# Mutating a nanobody against a Clostridium phospholipase C/D domain protein

The target was a phospholipase C/D domain-containing protein from Clostridium.

Target sequence, possibly a single domain of the protein: MKLKTHLFIAKKIINNNKDNVLLKYYSPFFYLGTILPDLIASYKVHPHYFEESSEYVYSKIEKISNSGKLNIFNSIRAGIIVHYLCDFCCYAHIRGNFNSLRKHLKYENDLEKFILDEESSEVAIDNNINTENSNILYEPETLNSYIIEQIKLYRLGDPSYKWDYTNATDVCSTVFNSLFNLCTSYSIIYRKLAFTN

Starting nanobody, numbered sequentially along the chain: QVQLVESGGGLVQAGGSLRLSCAASGFTFSEATLHWYRQAPGKEREWVAAIGSILGTTHYADSVKGRFTISRDNAKNTVYLQMNSLKPEDTAVYYCNVLRSFSIDDDDNYWGQGTQVTVSA

Modelled complex:
Amino acid sequence: MKLKTHLFIAKKIINNNKDNVLLKYYSPFFYLGTILPDLIASYKVHPHYFEESSEYVYSKIEKISNSGKLNIFNSIRAGIIVHYLCDFCCYAHIRGNFNSLRKHLKYENDLEKFILDEESSEVAIDNNINTENSNILYEPETLNSYIIEQIKLYRLGDPSYKWDYTNATDVCSTVFNSLFNLCTSYSIIYRKLAFTN
Amino acid sequence: QVQLVESGGGLVQAGGSLRLSCAASGFTFSEATLHWYRQAPGKEREWVAAIGSILGTTHYADSVKGRFTISRDNAKNTVYLQMNSLKPEDTAVYYCNVLRSFSIDDDDNYWGQGTQVTVSA
Repeated sequence: MKLKTHLFIAKKIINNNKDNVLLKYYSPFFYLGTILPDLIASYKVHPHYFEESSEYVYSKIEKISNSGKLNIFNSIRAGIIVHYLCDFCCYAHIRGNFNSLRKHLKYENDLEKFILDEESSEVAIDNNINTENSNILYEPETLNSYIIEQIKLYRLGDPSYKWDYTNATDVCSTVFNSLFNLCTSYSIIYRKLAFTN
Repeated sequence: QVQLVESGGGLVQAGGSLRLSCAASGFTFSEATLHWYRQAPGKEREWVAAIGSILGTTHYADSVKGRFTISRDNAKNTVYLQMNSLKPEDTAVYYCNVLRSFSIDDDDNYWGQGTQVTVSA
């Protein structure tokens, strides 16, 4: 996806949590992370395709989980994760779909136009898996499995700009909310176990 | 051995409803992603709906969205497809499918025998 597309999706994720003062403070670092892979040409080391860079995404998730801290570095890491997940939910980033850079970039331009012009805020609002904090995964390994499952489900559906946007917002918001939960509170399950032992 | 057995197909008039069931055995059902596919005569098999294992997230092909509902019961090892507002274009053999994902390139893919759904005008 293009830089403005990444920022638009990142803003949708933050706006669903706009009442959280800590998240508001760290949101500029999250936005930086969502654009950083395009700015530093990370595609040369970690290509923006699921087959090559899924383990890079998992390593970032593991670092956030092992730290358990909401800070500048983990906010940037969360942004990098969301950047890659957006690209994994893009038809132009499925291996074999486009053989030319021109067709790849044209698809991304048209996708950006769809997302920005339609406001597709109806799509994001109507996406019931979407924009609520109810979809939280408490374990990093479950989060990795969720990502694999969702990318495979995405690849089975009929290709469209709406399909890309719907899946990108769903996967990215679920993963972001789960990472934020890991950084801001103990799991209710772990707290209950600690009190019962 | 993996087994998938579809049932609930039949003949129905346009605008009617059917509920398909798929009973599964021979694998850990709660960890599997469940799908429905269909194949009309002379057409390629097409994906219809899926339900995830982790959050139970549902996905639908555009042609069935709002009319069909996929659900799962992990206690019964069963996946369902509720089909409402049926159209003659929905006439097909419906297949249950299990996709177990170990990586993006490593699939365990199992199919049932299919159940016929016929929608009369």

All structures and effects here were computed rather than measured, with each outcome resting on how a prediction model rated the interface.

Round 1 changed Ile104 to Val in the binder's CDR3 loop. The starting nanobody had no reliable placement on the target, so Ile104 had no contacts to describe. The mutant ranked better and became the running best. Val104 packed against target Phe50 and Glu51, and made a backbone hydrogen bond to target Lys152. Valine is one carbon smaller than isoleucine, which suggested that this spot suited a compact hydrophobic group.

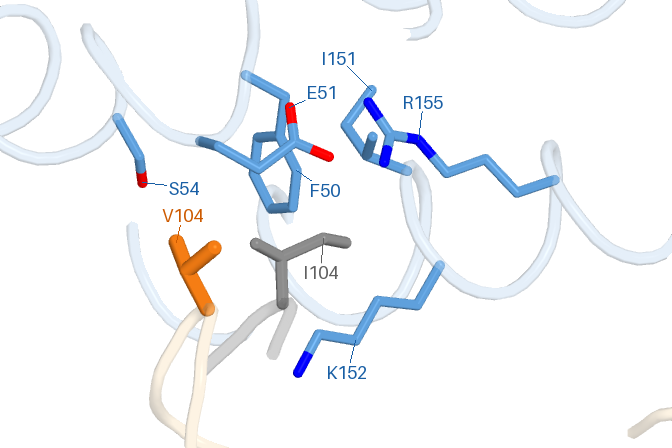
Ile104 to Val, with the old side chain in gray, the new one in orange, and target residues including Phe50, Glu51 and Lys152 in blue. Each close-up shows one of several predicted models, with close polar atoms joined by dashes; some don't hold up in repeat predictions, and the text doesn't count them.

Round 2 tried Leu55 to Phe in CDR2, where the leucine lay against target Asn135, Leu137 and Tyr146. The variant came out far behind in the prediction and had no dependable pose. Both side chains are hydrophobic, so the likely trouble was fitting a broad, rigid ring between the target's loop and helix.

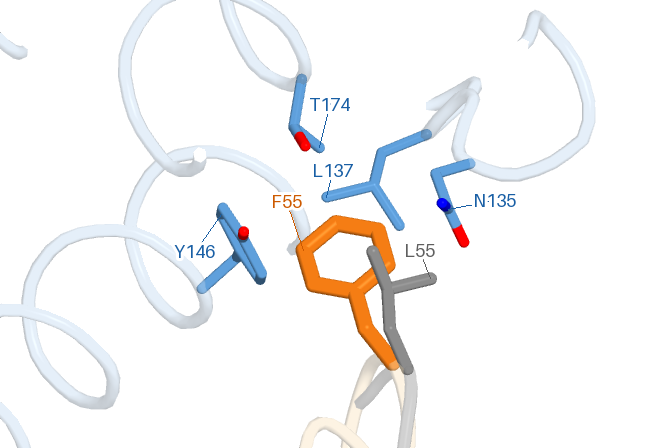
Leu55 to Phe, overlaid on the earlier pose beside target Asn135, Leu137 and Tyr146.

Round 3 combined Ile54 to Thr and His59 to Val in CDR2 with Ser103 to Thr in CDR3. Ile54 had packed against target Leu137, Ser145 and Tyr146. His59 had hydrogen bonded to target Gln150 and touched Leu153 and Trp163, while Ser103 had a backbone hydrogen bond to target Lys152. The combination ranked far worse, and the model could not place it with confidence. Putting a polar threonine in a hydrophobic contact may have hurt, but the three effects could not be separated.

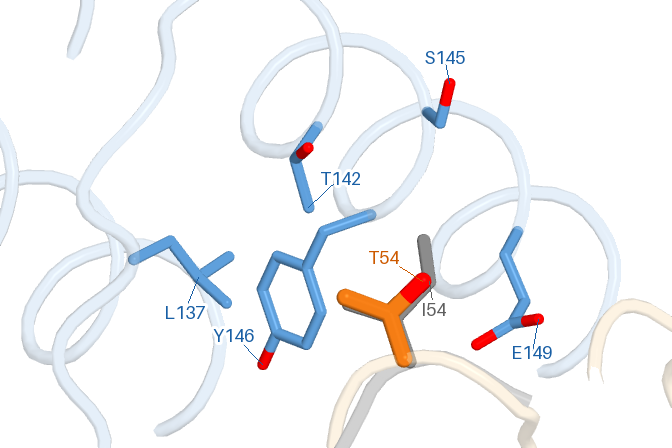
Ile54 to Thr, overlaid on the earlier pose near target Leu137, Ser145 and Tyr146.

In round 4, the only mutation was Ser103 to Ile, at the serine with the backbone bond to target Lys152. It underperformed badly in silico, leaving no clear pose. A backbone bond can survive a change of side chain in principle, but isoleucine branches right next to the backbone and may have favored a different CDR3 shape.

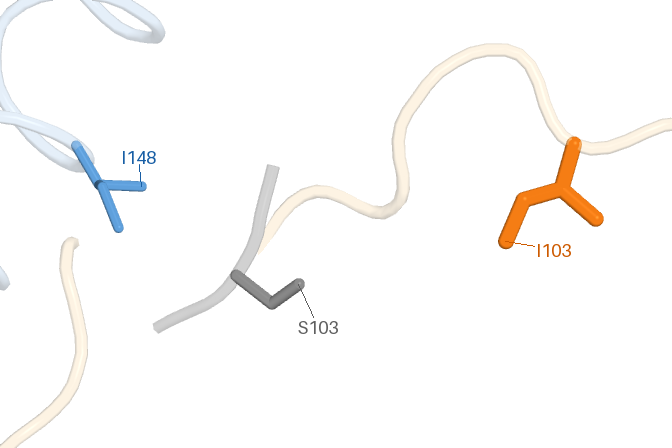
Ser103 to Ile, overlaid on the earlier pose beside target Ile148.

Round 5 changed Ile54 to Leu, at the CDR2 contact with target Leu137, Ser145 and Tyr146. This design ranked far worse and lost its reliable placement. The two residues have the same atoms and differ only in where they branch, so the site appeared to select for shape as well as hydrophobicity.

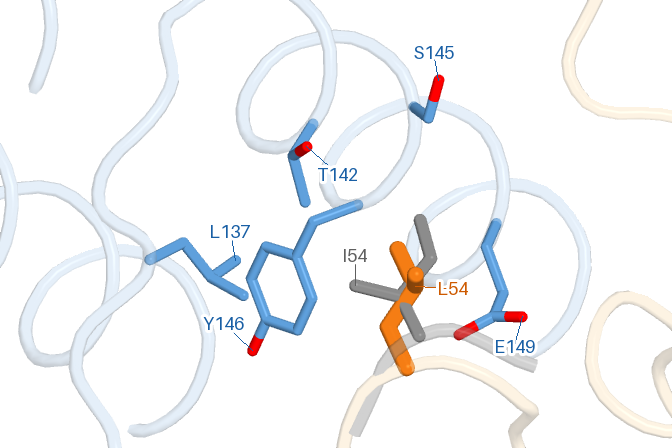
Ile54 to Leu among target Leu137, Thr142, Ser145, Tyr146 and Glu149.

Round 6 moved to CDR1 with His35 to Asp. The histidine had only grazed target Leu153 and Leu156. The prediction put the mutant far behind, with no settled pose. Losing such light contact hardly explained that, but partly burying a negative charge beside two leucines could have been costly.

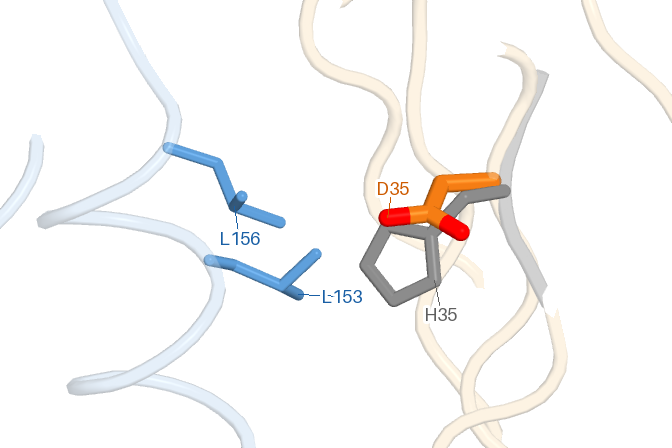
His35 to Asp near target Leu153 and Leu156.

Round 7 tested Val104 to Thr, at the residue that rested on target Phe50 and Glu51 and had a backbone bond to Lys152. The variant underperformed by a wide margin in silico and could not be placed reliably. Threonine has nearly the shape of valine, with a hydroxyl replacing one methyl group. Together with round 1, this suggested that the position needed to be both small and nonpolar.

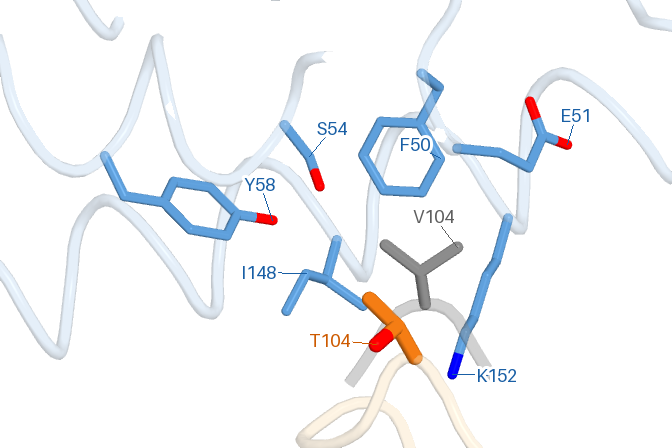
Val104 to Thr with target Phe50, Glu51, Ile148 and Lys152.

Round 8 changed Gly52 to Ala in CDR2, where the glycine had made only faint contact with target Glu149 and Leu153. The mutant came out ahead in the prediction, and Ala52 joined Val104 in the running best. The alanine packed against target Glu149. Elsewhere, binder Thr57 gained a hydrogen bond to target Gln150, and binder Asp62, in the framework, came to rest against target Asp158. The added methyl probably filled a small gap, and it may also have steadied the loop.

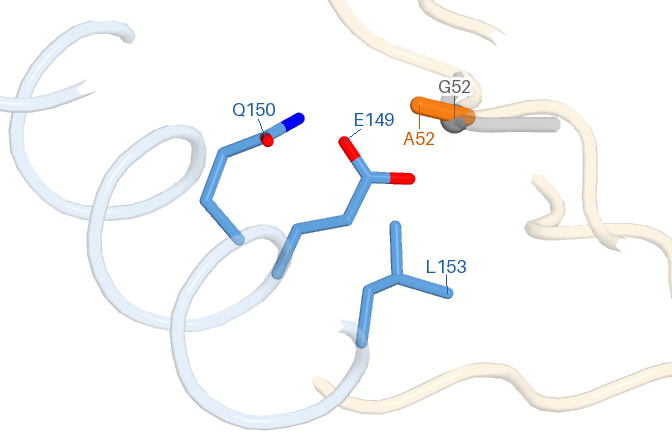
Gly52 to Ala beside target Glu149, Gln150 and Leu153.

Round 9 brought together Gly56 to Phe in CDR2 with Asp105 to Phe and Asn109 to Ser in CDR3. None of the old residues had touched the target consistently. The variant outperformed the running best in silico, and all three mutations were carried forward. Phe105 packed against target Glu51, while Phe56 and Ser109 made no lasting contact. Replacing an acid near a glutamate with a neutral ring could have eased repulsion and added contact surface, although no variant isolated that change.

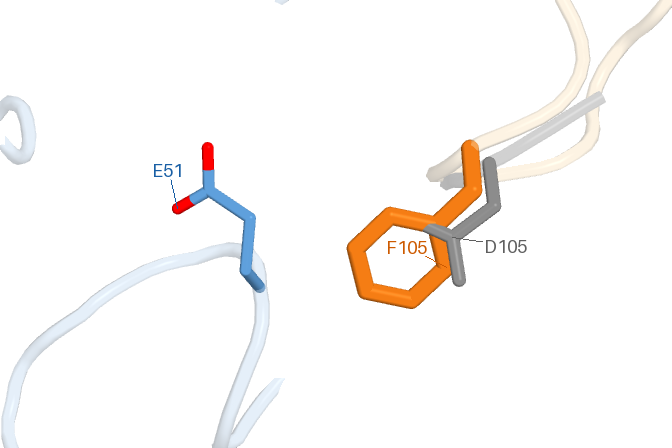
Asp105 to Phe next to target Glu51.

Round 10 combined Leu55 to Trp, His59 to Tyr and Ser103 to Asp. Leu55 had sat against target Asn135, Leu137 and Tyr146, His59 against target Leu153, and Ser103 still had its backbone bond to target Lys152. The design ranked far worse, with no trustworthy pose. An oversized ring at position 55 would have been consistent with round 2, but either of the other mutations might have contributed.

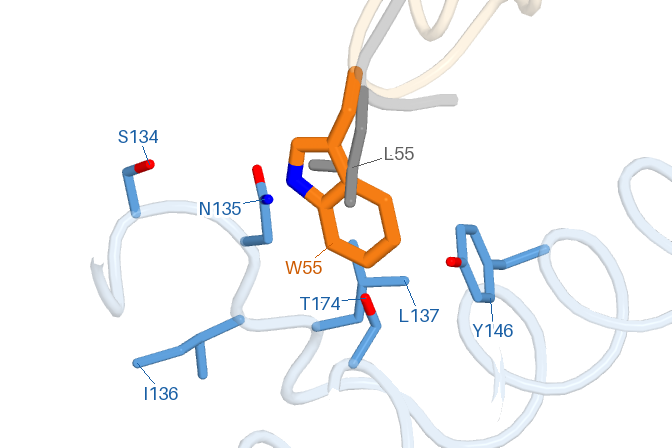
Leu55 to Trp, overlaid on the earlier pose near target Asn135, Leu137 and Tyr146.

Round 11 changed Ser53 to Asn in CDR2. The serine had held target Glu149 through both a backbone and a side-chain hydrogen bond. The mutant fell far behind in the prediction, and its position on the target became uncertain. Asparagine can also donate hydrogen bonds, but its longer amide probably could not match the close geometry of the serine hydroxyl.

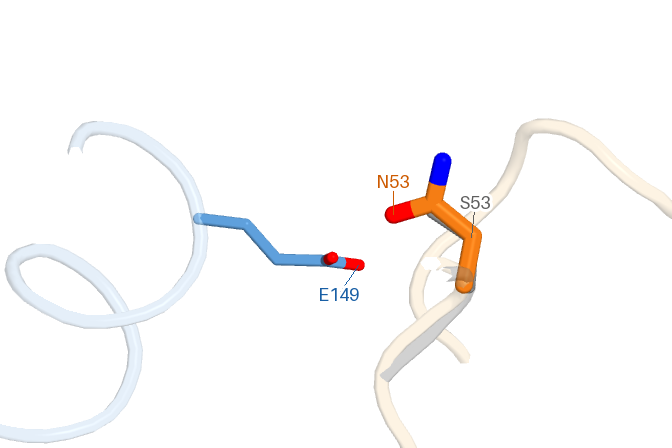
Ser53 to Asn, overlaid on the earlier pose beside target Glu149.

Round 12 introduced Thr33 to Ser in CDR1, plus Ala50 to Thr and Thr57 to Val in CDR2. Thr33 had hydrogen bonded to target Glu149 and packed against both it and Leu153. Ala50 had just brushed target Leu153, and Thr57 had hydrogen bonded to target Gln150. The variant ranked worse and was not kept.

Ser33 and Thr50 both packed against target Leu153, and Val57 against target Gln150, but the hydrogen bonds from positions 33 and 57 were gone. Binder Trp47 also lost its packing against target Leu156 and Gly157, as did binder Ala52 against target Glu149. In return, binder His59 reached target Trp163, and binder Ser101 and Val104 picked up contacts with target Lys152. The gains apparently did not cover the losses, though no single mutation could be blamed.

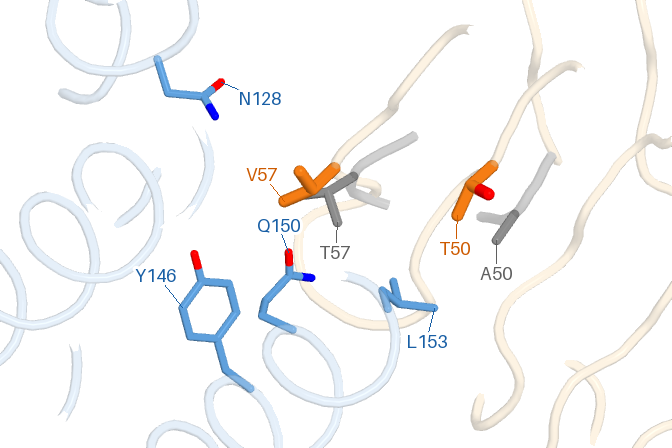
Thr57 to Val and Ala50 to Thr with target Tyr146, Gln150 and Leu153.

Round 13 tried Ser103 to Val, again at the backbone bond to target Lys152. It underperformed heavily in silico. Val103 kept that bond, so the contacts did not explain the result. Like isoleucine in round 4, valine branches next to the backbone, and it may have strained a turn that serine adopted easily.

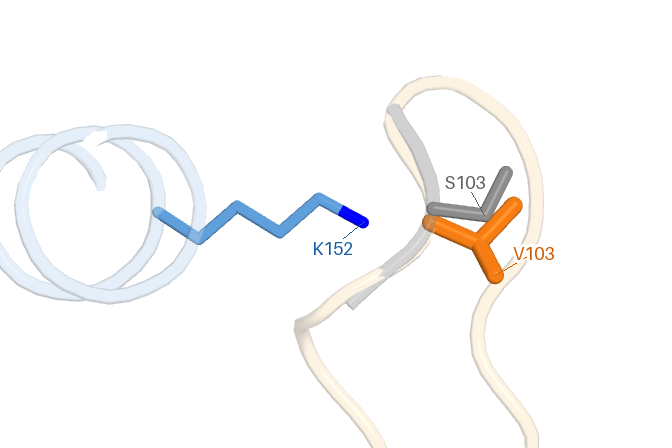
Ser103 to Val beside target Lys152.

In round 14, the mutation was Ser101 to Asp in CDR3, where the serine had only skimmed target Lys152. The design came out far behind in the prediction. Asp101 likewise made only glancing contact with the lysine and formed no salt bridge. One possible reason was that it added an unpaired negative charge close to a helix that also carried target Glu149.

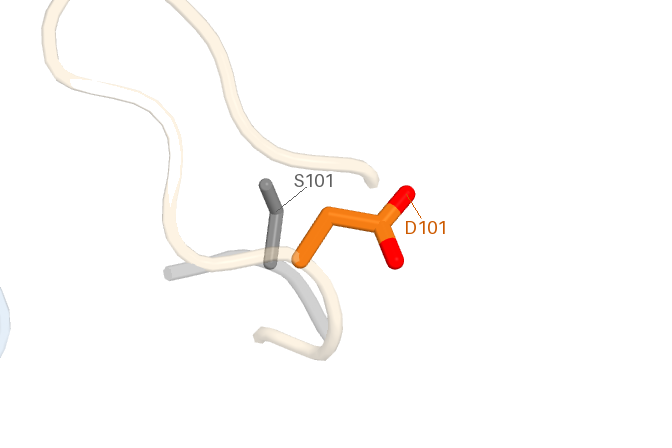
Ser101 to Asp, with no target residue near enough to be drawn.

Round 15 changed Phe102 to Val in CDR3. The ring had lain against target Ser145 and Glu149. The variant ranked about level with the running best, which kept Phe102. Val102 had no consistent target contact, while binder Ser101 gained a hydrogen bond to target Lys152. Either the ring had contributed little or the new bond made up for it.

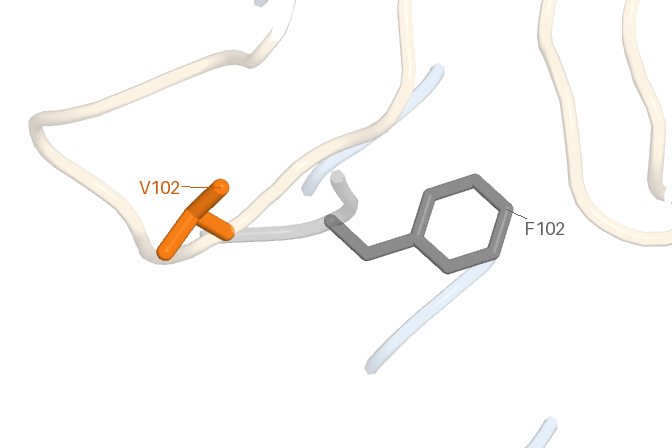
Phe102 to Val, with the old binder overlaid on the new pose and no target residue near enough to be drawn.

Round 16 combined Ile54 to Asn and Leu55 to Glu in CDR2 with Asp106 to Asn in CDR3. Ile54 had packed against target Leu137, Thr142, Ser145 and Tyr146, with a backbone bond to Glu149. Leu55 had covered target Asn135, Leu137 and Tyr146, and Asp106 had a backbone bond to target Lys152. The mutant ranked far worse and had no convincing pose. Polar and charged groups were probably poor partners for the target's leucine and tyrosine, although the CDR3 mutation could also have mattered.

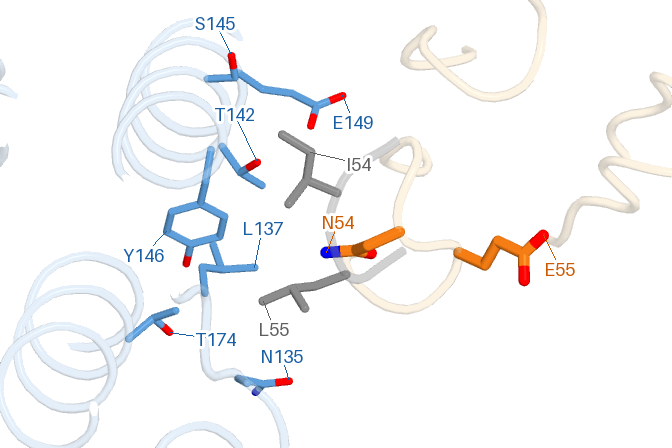
Ile54 to Asn and Leu55 to Glu, overlaid on the earlier pose near target Asn135, Leu137, Ser145 and Tyr146.

Round 17 tested Ser101 to Ile, at the serine that lightly touched target Lys152. This design outperformed the running best in silico and replaced it. Ile101 packed against target Glu149 and Lys152, and binder Val104 regained its backbone bond to that lysine. Binder Phe102 lost its packing against target Ser145 and Glu149, and binder Ser103 lost its backbone bond to the lysine. Glutamate and lysine carry their charges on nonpolar stems, and covering those stems may explain why isoleucine helped where aspartate had hurt.

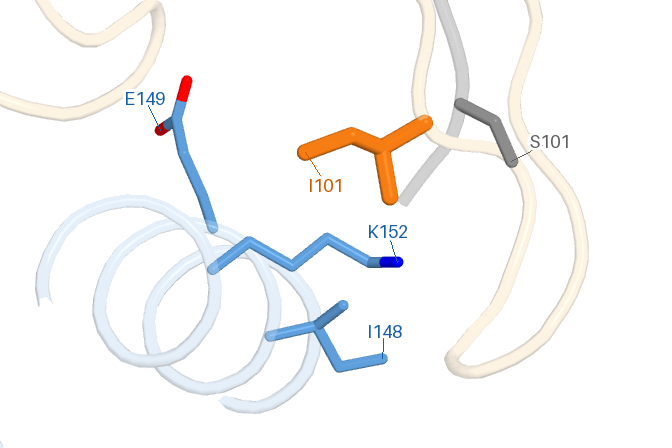
Ser101 to Ile with target Ile148, Glu149 and Lys152.

Round 18 made the Leu55 to Trp mutation on its own, with the leucine still against target Asn135, Leu137 and Tyr146. It came out far behind in the prediction, without a reliable pose. Tryptophan alone was therefore enough to cause a large drop and, like phenylalanine, was probably too bulky for the site.

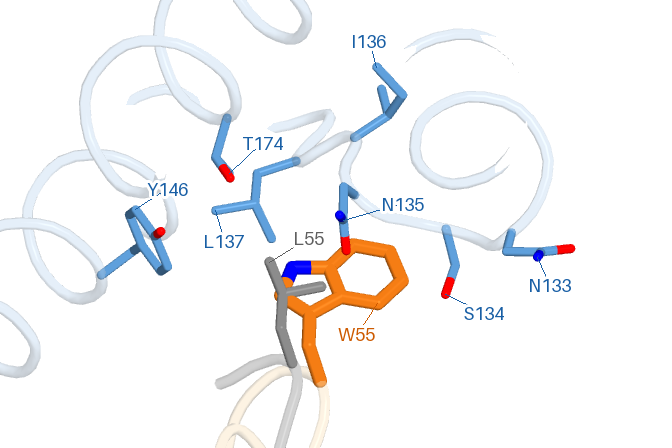
Leu55 to Trp, overlaid on the earlier pose among target Asn135, Leu137, Tyr146 and Thr174.

The best design overall came from round 17. It carried Gly52 to Ala, Gly56 to Phe, Ser101 to Ile, Ile104 to Val, Asp105 to Phe and Asn109 to Ser. It ranked far better than the starting nanobody, and its interface was predicted with confidence.

Final sequence: QVQLVESGGGLVQAGGSLRLSCAASGFTFSEATLHWYRQAPGKEREWVAAIASILFTTHYADSVKGRFTISRDNAKNTVYLQMNSLKPEDTAVYYCNVLRIFSVFDDDSYWGQGTQVTVSA

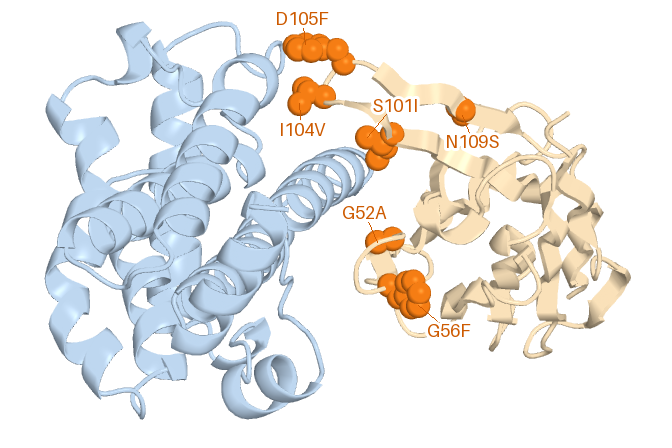
The whole final complex, with the target in pale blue, the binder in pale orange and the side chains that differ from the start as orange spheres.

The predictions favored a binder built around the target helix bearing Tyr146, Glu149, Gln150, Lys152 and Leu153. Small side chains suited its center: binder Thr33 and Ser53 hydrogen bonded to target Glu149, Ala52 packed against it, and Thr57 bonded to target Gln150. Next to these, the target patch around Leu137 and Tyr146 favored closely fitted aliphatic groups, namely isoleucine at binder position 54 and leucine at 55. Binder His59 and Trp47 extended the packing over target Leu153, Leu156 and Gly157. Binder Asp62 made a backbone bond to target Asp158, though this left two negative charges close together.

In CDR3, the predictions favored isoleucine at 101 against target Glu149 and Lys152, and a compact, nonpolar valine at 104 against target Phe50, Glu51 and Ile148. Binder Phe105 rested on target Glu51 and binder Asp107 formed a salt bridge with target Lys152, but neither was tested alone. The binder changes that the predictions disfavored were aromatic rings at 55, aspartate at 35 or 101, branched hydrophobic residues in place of Ser103, and even swaps as mild as Ser53 to Asn, Ile54 to Leu and Val104 to Thr.